This site on a DUF695 domain-containing protein from unclassified Pelagibacteraceae posed a mixed chemical problem. Its largely helical surface set several carboxylates beside aromatic rings, a glutamine and a lysine, so a binder had to cover greasy patches without burying unpaired charges. All structures and binding changes described here were computed predictions, not experimental observations.

Target sequence: MNFVGTTTYEGTKKDADELYSMFKDDLAKCTSSFEWAHIREGKMIFIANVTDEEKFYALFEDQRSKDWNAKFNAKDEAWKLEKIM

Starting antibody Fv, numbered sequentially along each chain: VH: DVQLQESGPSLVKPSQTLSLTCSVTGDSITSDSWSWIRKFPGNRLEYMGYVSYSGSATYNPSLKSRISITRDTSKNQYYLDLNSVTTEDTATYYCANYKLRYWGQGTLVTVSA VL: DIVLTQSPATLSVTPGNSVSLSCRASQSVAFFLHWYQQKSHESPRLLIKAVPFRASGIPSRFSGSGSGTDFTLSINSVETEDFGMYFCQQNLNLITTFGGGTKLEIK

A model of the two together, with the target as the first chain:
Amino acid sequence: MNFVGTTTYEGTKKDADELYSMFKDDLAKCTSSFEWAHIREGKMIFIANVTDEEKFYALFEDQRSKDWNAKFNAKDEAWKLEKIM
Amino acid sequence: DVQLQESGPSLVKPSQTLSLTCSVTGDSITSDSWSWIRKFPGNRLEYMGYVSYSGSATYNPSLKSRISITRDTSKNQYYLDLNSVTTEDTATYYCANYKLRYWGQGTLVTVSA
Amino acid sequence: DIVLTQSPATLSVTPGNSVSLSCRASQSVAFFLHWYQQKSHESPRLLIKAVPFRASGIPSRFSGSGSGTDFTLSINSVETEDFGMYFCQQNLNLITTFGGGTKLEIK
């Protein structure tokens, strides 16, 4: 795994499920592994092994992502991971 | 191969509405979001706004009382209307896709009496 | 309102030498920083997207670096075809902004 991120948003877990459904095929094209979970209502986390960073970054610039973020006042944070073991 | 071409008048009088058309070929207008950008004399670029793949529009707040961006999916075209123009609206106007990868050639619009 | 400040405004260089162009953002734009070249009478051309990725067909002498608020476009061994205007652009928000530009001219 080489990426982790969180999103806080003003919505329900169902709204987050819909976001994942919208992008799951696109994520499969640029990751060899993508796992995500609800932390709580209004917060979710992902961890991924990104194989194509350019395509992965493009998903954050996708108009569908920007529309969802605007609708739910979402704030994204992401970090690159360095494997130590 | 996506191509964009601006069309419209090159001269507009003050207080009138500036209206431009962008014709898109090589892709369906519903598969992307589409922008208008202008370059003023002196090389300053200003992003004006876009019409989304869903047909809704978002505008630069500095223009929002004067600007309208719309589309016609049957003609594969989208449009800029800028109301109440002044000489300060003299610029080269570009159409482009949302990610600003594909640009039209640009069209110079002069606002003068 | 994210302001991008480019420096210098004009950069004179002899072909074959290397240059760096600066873009500073008034607040963090993360990786949402892009670079364009515009030559006289041409449309802007995308060089670098989402730092550091070169757009398709862009020569390897162009490279982008930085993150957050401080970004650099580097041109290694400038060629005569590279003279023109260079703009940075951020698209963190729905409405994008551009820097004021750097003119690259022959010394």

The starting light chain lay along the target from Glu53 to Lys66, while the heavy chain met target Glu61, Gln63, Arg64 and Asp67. Each variant was compared with its parent, the best design up to that point.

## Light Leu92 to serine

Serine in place of light Leu92 was predicted to be harmless, and the parent was kept. This CDR-L3 residue hydrogen-bonded to target Lys66 through its backbone, which serine did equally. A bond from heavy Tyr50 to target Gln63 disappeared without evident cost.

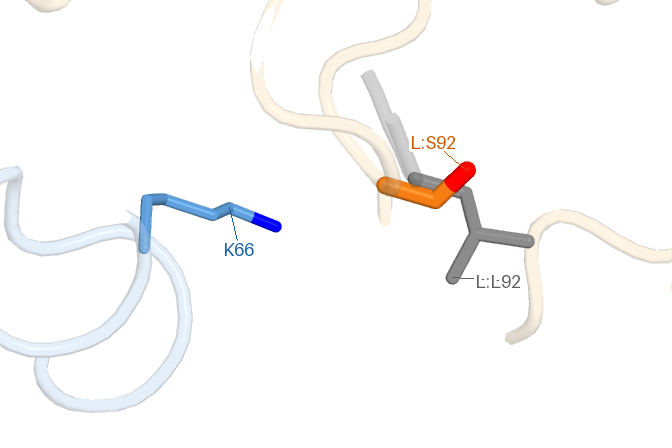
Serine in place of light Leu92 near target Lys66, with the old side chain gray, the new one orange and the target blue. Throughout, dashed lines are the polar contacts of just the one model drawn; some don't hold up in repeat predictions, and the text doesn't count them.

## Heavy Arg101 and light Phe32

With glutamate in place of heavy Arg101 and tyrosine in place of light Phe32, the modelled interface improved, and this variant became the parent. The CDR-L1 ring still lay against target Phe60 and Glu61 and now also reached Lys66. Heavy position 101 made no lasting contact in either form, so the pair's gain could not be assigned to one mutation.

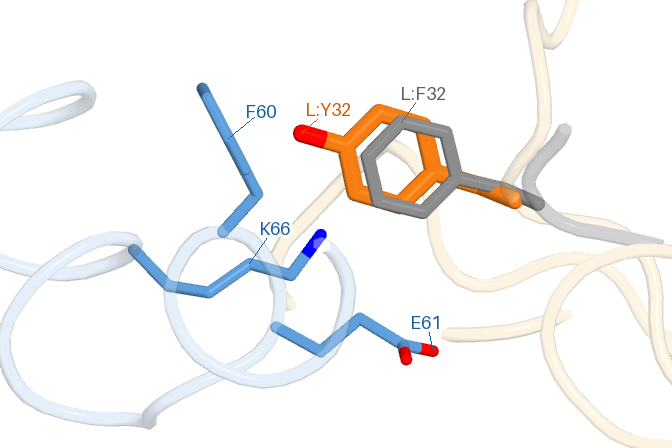
Tyrosine in place of light Phe32, with target Phe60, Glu61 and Lys66.

## Light Phe31 and Arg54

Valine in place of light Phe31, with isoleucine in place of light Arg54, ranked far lower and could not be placed reliably. Light Phe31 had covered target Tyr57 and Phe60, whereas light Arg54 only grazed target Glu54. Lost aromatic packing was a plausible cause, though neither mutation was tested alone.

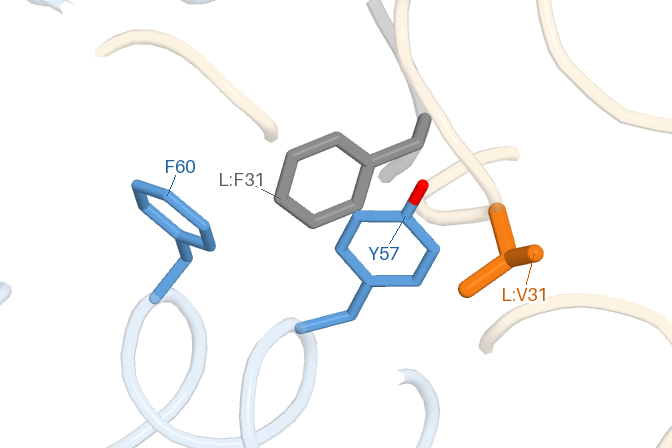
Valine in place of light Phe31, with target Tyr57 and Phe60.

## Light Thr96 to tryptophan

Tryptophan in place of light Thr96 was predicted to be very harmful and left the binding mode uncertain. The threonine had no steady target contact, so contacts offered no explanation; the bulky indole may have disturbed CDR-L3.

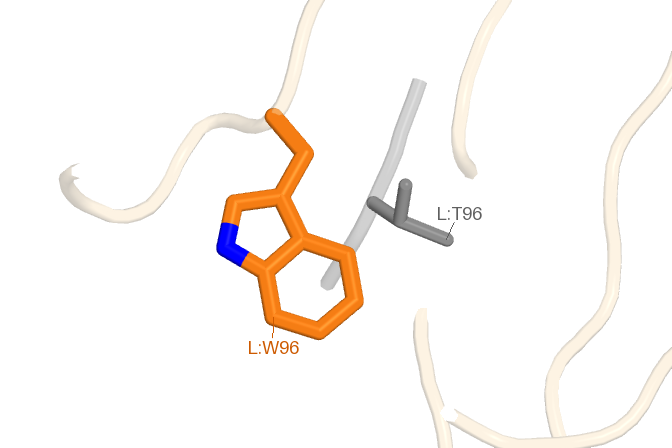
Tryptophan in place of light Thr96, with no target residue close enough to show.

## Light Phe53 to asparagine

Asparagine in place of light Phe53 was predicted to destabilize the complex severely, and no dependable pose emerged. The CDR-L2 ring had rested on target Glu53, Glu54 and Tyr57. A small amide probably could not replace that broad surface.

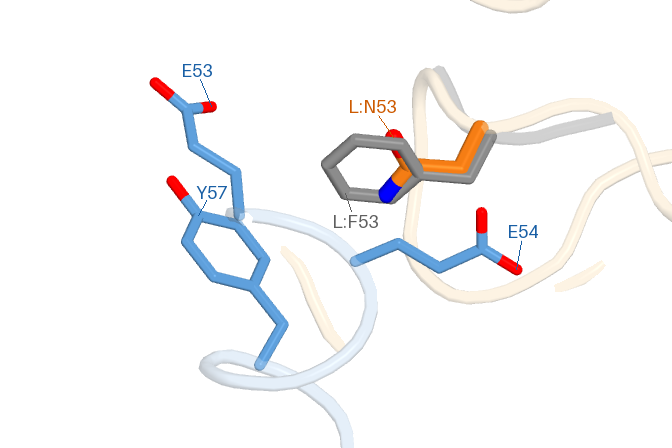
Asparagine in place of light Phe53, overlaid on the parent's pose, with target Glu53, Glu54 and Tyr57.

## Heavy Ser52 and Tyr98

Isoleucine in place of heavy Ser52, together with asparagine in place of heavy Tyr98, ranked far lower, with no trustworthy placement. The CDR-H2 serine had only brushed target Gln63, while the CDR-H3 tyrosine had packed against it. This variant alone could not separate added bulk from a lost ring.

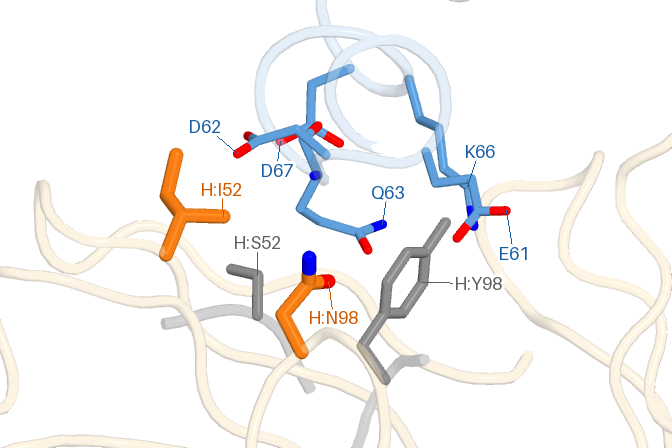
Isoleucine in place of heavy Ser52 and asparagine in place of heavy Tyr98, with target Glu61, Asp62, Gln63, Lys66 and Asp67.

## Heavy Lys99 to valine

The modelled interface deteriorated with valine in place of heavy Lys99. Lysine had lain against target Glu61, which valine scarcely reached. Target Lys66 gained hydrogen bonds from heavy Tyr98, light Asn91 and the light Asn93 backbone, but lost the one from light Leu92. That exchange apparently did not make up for removing a long, positive side chain beside a carboxylate.

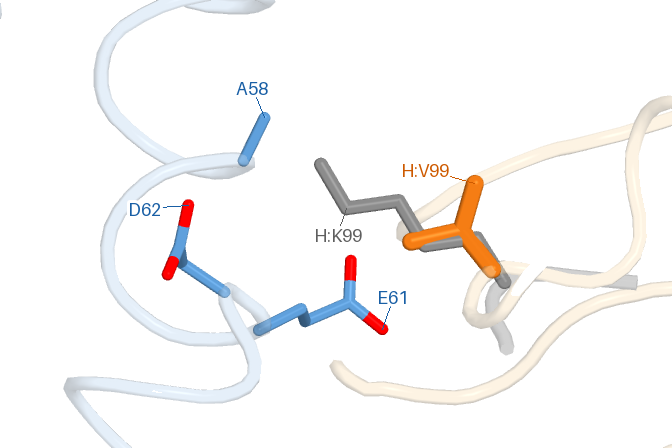
Valine in place of heavy Lys99, with target Ala58, Glu61 and Asp62.

## Heavy Tyr50 to proline

Proline in place of heavy Tyr50 ranked about level with the parent and was not adopted. Hydrogen bonds to target Gln63 and Asp67 vanished, packing on Gln63 dwindled, and light Leu94 lost touch with target Ala70. These contacts evidently mattered less than their appearance suggested.

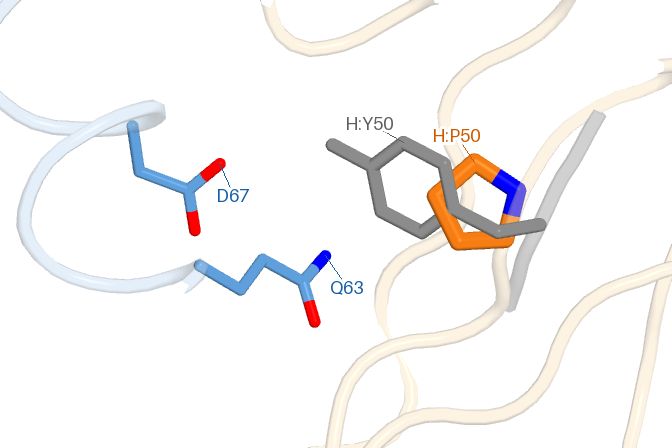
Proline in place of heavy Tyr50, with target Gln63 and Asp67.

## Light Asn93 to tyrosine

Tyrosine in place of light Asn93 was predicted to be strongly harmful, leaving no credible pose. The asparagine's faint contact with target Lys66 did not explain so large an effect. It may instead have supported the shape of CDR-L3.

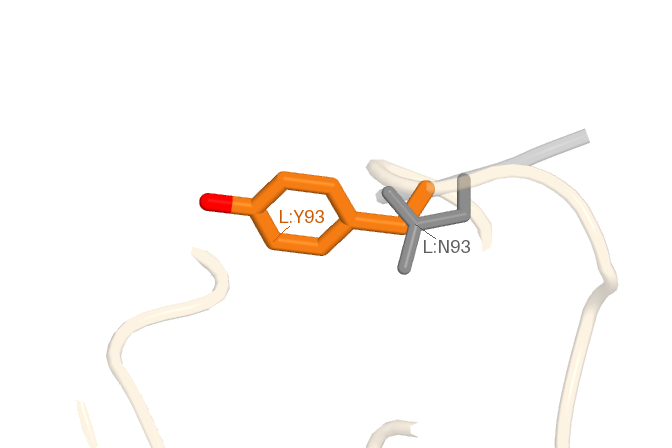
Tyrosine in place of light Asn93, with no target residue near enough to draw.

## Heavy Tyr53 to phenylalanine

Phenylalanine in place of heavy Tyr53 left the ranking essentially unchanged, and the parent stayed. Both CDR-H2 rings packed against target Gln63 and Arg64, so the hydroxyl appeared dispensable.

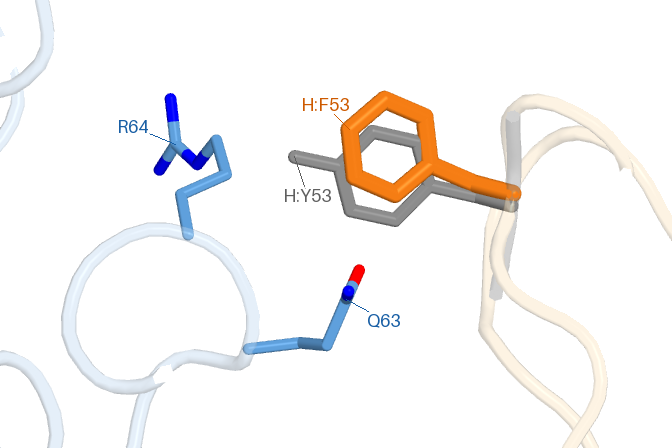
Phenylalanine in place of heavy Tyr53, with target Gln63 and Arg64.

## Light Pro52 to glutamine

Glutamine in place of light Pro52 was predicted to stabilize the complex and was carried forward. Proline had made no steady contact; glutamine lightly touched target Glu53 and Tyr57, while heavy Tyr50 lost its bond to target Asp67. Such marginal contacts hardly explained the gain, and removing proline may have let CDR-L2 settle better.

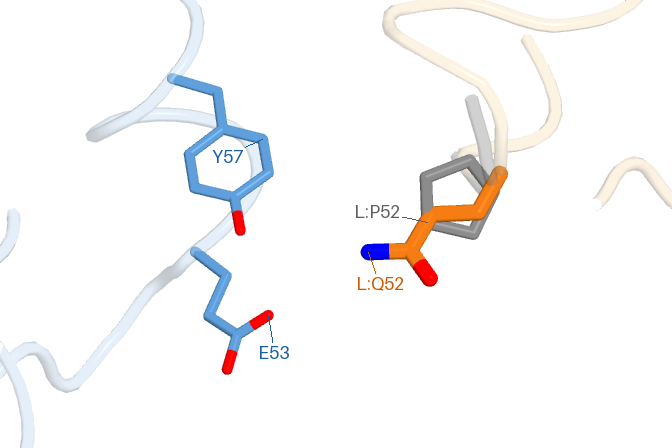
Glutamine in place of light Pro52, with target Glu53 and Tyr57.

## Heavy Lys99 to phenylalanine

With phenylalanine in place of heavy Lys99, the modelled interface deteriorated sharply and its geometry became uncertain. Like valine, the ring removed the positive charge beside target Glu61, and its rigid bulk may have fitted worse still.

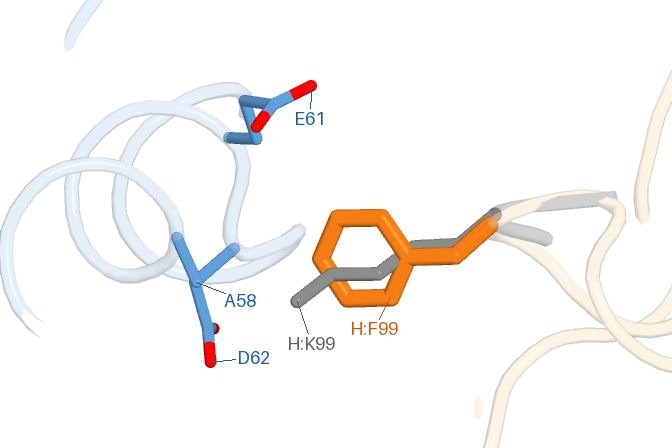
Phenylalanine in place of heavy Lys99, with target Ala58, Glu61 and Asp62.

## Heavy Tyr98 and light Tyr32

Phenylalanine in place of both heavy Tyr98 and light Tyr32 ranked lower. The heavy ring kept its packing on target Gln63 and Lys66; the light ring kept target Phe60 and Glu61 but lost Lys66. At least one hydroxyl seemed useful, although the pair did not reveal which.

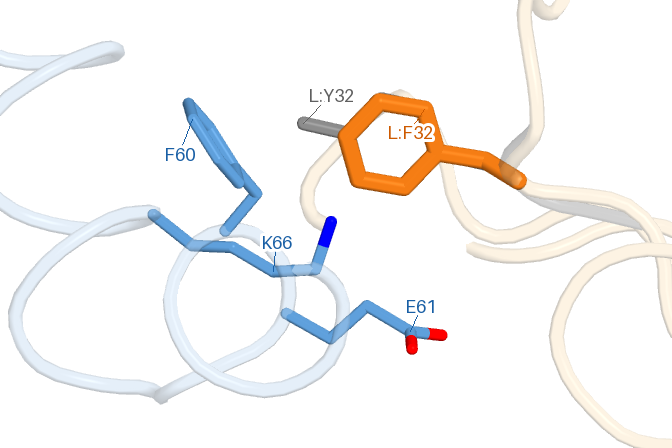
Phenylalanine in place of light Tyr32, with target Phe60, Glu61 and Lys66.

## Heavy Ser52 to isoleucine

Isoleucine in place of heavy Ser52, this time alone, was predicted to be helpful and gave the new parent. It packed on target Gln63, which serine had not steadily reached, apparently taking over from heavy Tyr53. Heavy Tyr50 regained its bond to target Asp67, and the light Asn93 backbone bonded to target Lys66 as light Tyr32 lost that contact. This pointed to asparagine at heavy position 98 as the likelier problem in the earlier pair, although the parent had since changed.

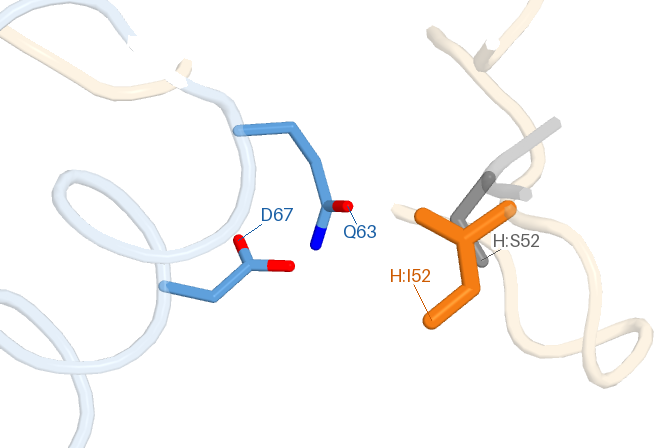
Isoleucine in place of heavy Ser52, with target Gln63 and Asp67.

## Light Leu94 to phenylalanine

Phenylalanine in place of light Leu94 ranked far lower. Leucine had fitted against target Lys66, Asp67 and Ala70, but the ring retained only Ala70, and the backbone bond from light Asn93 to target Lys66 broke. A flat, larger side chain probably pushed CDR-L3 out of position.

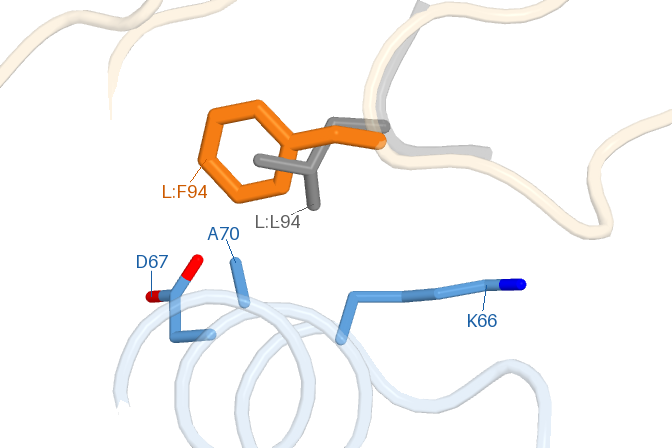
Phenylalanine in place of light Leu94, with target Lys66, Asp67 and Ala70.

## Light Asn91 to aspartate

Aspartate in place of light Asn91 was predicted to destabilize the complex greatly, and no reliable pose remained. Asparagine had hydrogen-bonded to target Glu61 and, through its backbone, to target Lys66. Aspartate kept the shape but replaced a donor with a negative charge, which probably repelled the glutamate.

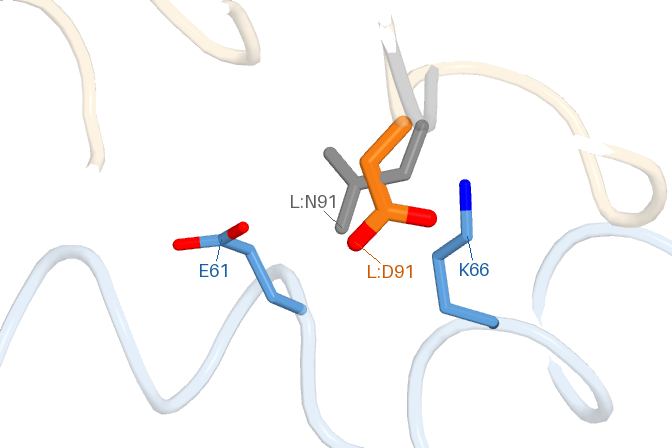
Aspartate in place of light Asn91, overlaid on the parent's pose, with target Glu61 and Lys66.

## Light Leu92 to aspartate

The modelled interface deteriorated badly with aspartate in place of light Leu92, and the binder could not be positioned with confidence. The backbone bond to target Lys66 had survived serine, so losing leucine's bulk was an unlikely cause. A carboxylate may have been costly to bury here, even near a lysine.

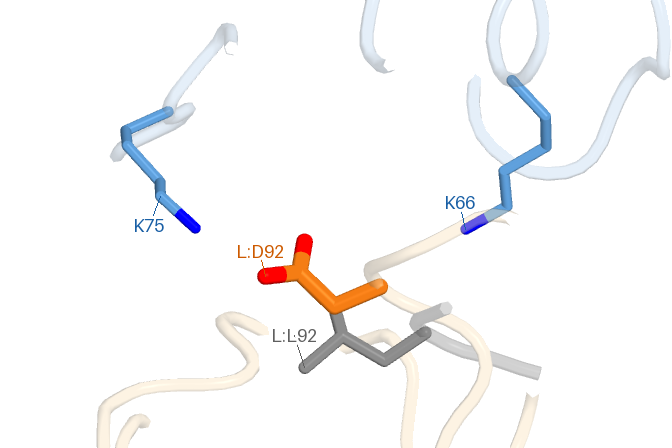
Aspartate in place of light Leu92, with target Lys66 and Lys75.

## Light Phe53 and Asn91

Arginine in place of light Phe53, with tryptophan in place of light Asn91, ranked far lower and yielded no convincing pose. The pair removed both the ring on target Glu53, Glu54 and Tyr57 and the amide bonded to target Glu61. Arginine's attraction to the glutamates, if any, did not rescue it, and either mutation could have been responsible.

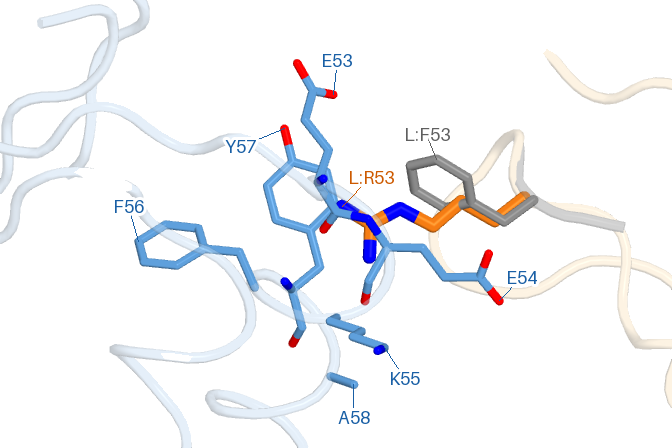
Arginine in place of light Phe53, overlaid on the parent's pose, with target Glu53, Glu54, Lys55, Phe56, Tyr57 and Ala58.

## The resulting design

The best design carried heavy Ile52 and Glu101 with light Tyr32 and Gln52. It ranked far higher than the start, and its interface was predicted with confidence.

Final sequence: VH: DVQLQESGPSLVKPSQTLSLTCSVTGDSITSDSWSWIRKFPGNRLEYMGYVIYSGSATYNPSLKSRISITRDTSKNQYYLDLNSVTTEDTATYYCANYKLEYWGQGTLVTVSA VL: DIVLTQSPATLSVTPGNSVSLSCRASQSVAFYLHWYQQKSHESPRLLIKAVQFRASGIPSRFSGSGSGTDFTLSINSVETEDFGMYFCQQNLNLITTFGGGTKLEIK

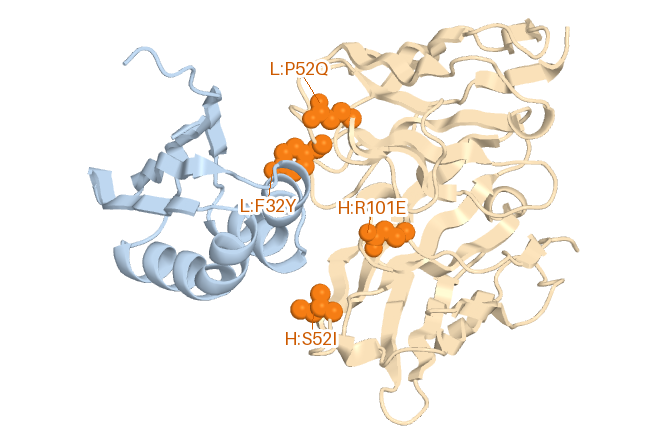
The final complex, with the target pale blue, the binder pale orange and the side chains changed from the start as orange spheres.

The predictions favored aromatic cover for target Tyr57 and Phe60, supplied by light Phe31, Tyr32 and Phe53, with the clearest evidence for the ring at position 53. Around target Glu61 they favored hydrogen-bond donors and positive charge: light Asn91, light His34 and heavy Lys99, which also bonded to the backbone of target Ala58. Light Lys49 paired with target Glu54, although neither it nor light His34 was varied.

Target Lys66 was held by the backbone of light residues 91 to 93, with light Leu94 packed alongside, so preserving the shape of CDR-L3 appeared important. Target Gln63 suited packing from heavy Ile52 and Tyr98, and light position 52 did better with glutamine than proline. Heavy Tyr50 and the hydroxyl of heavy Tyr53 looked expendable.

The changes to avoid, according to the predictions, were aspartate at light 91 or 92, large rings at light 93, 94 or 96, a small polar residue at light 53, and a hydrophobic replacement for heavy Lys99.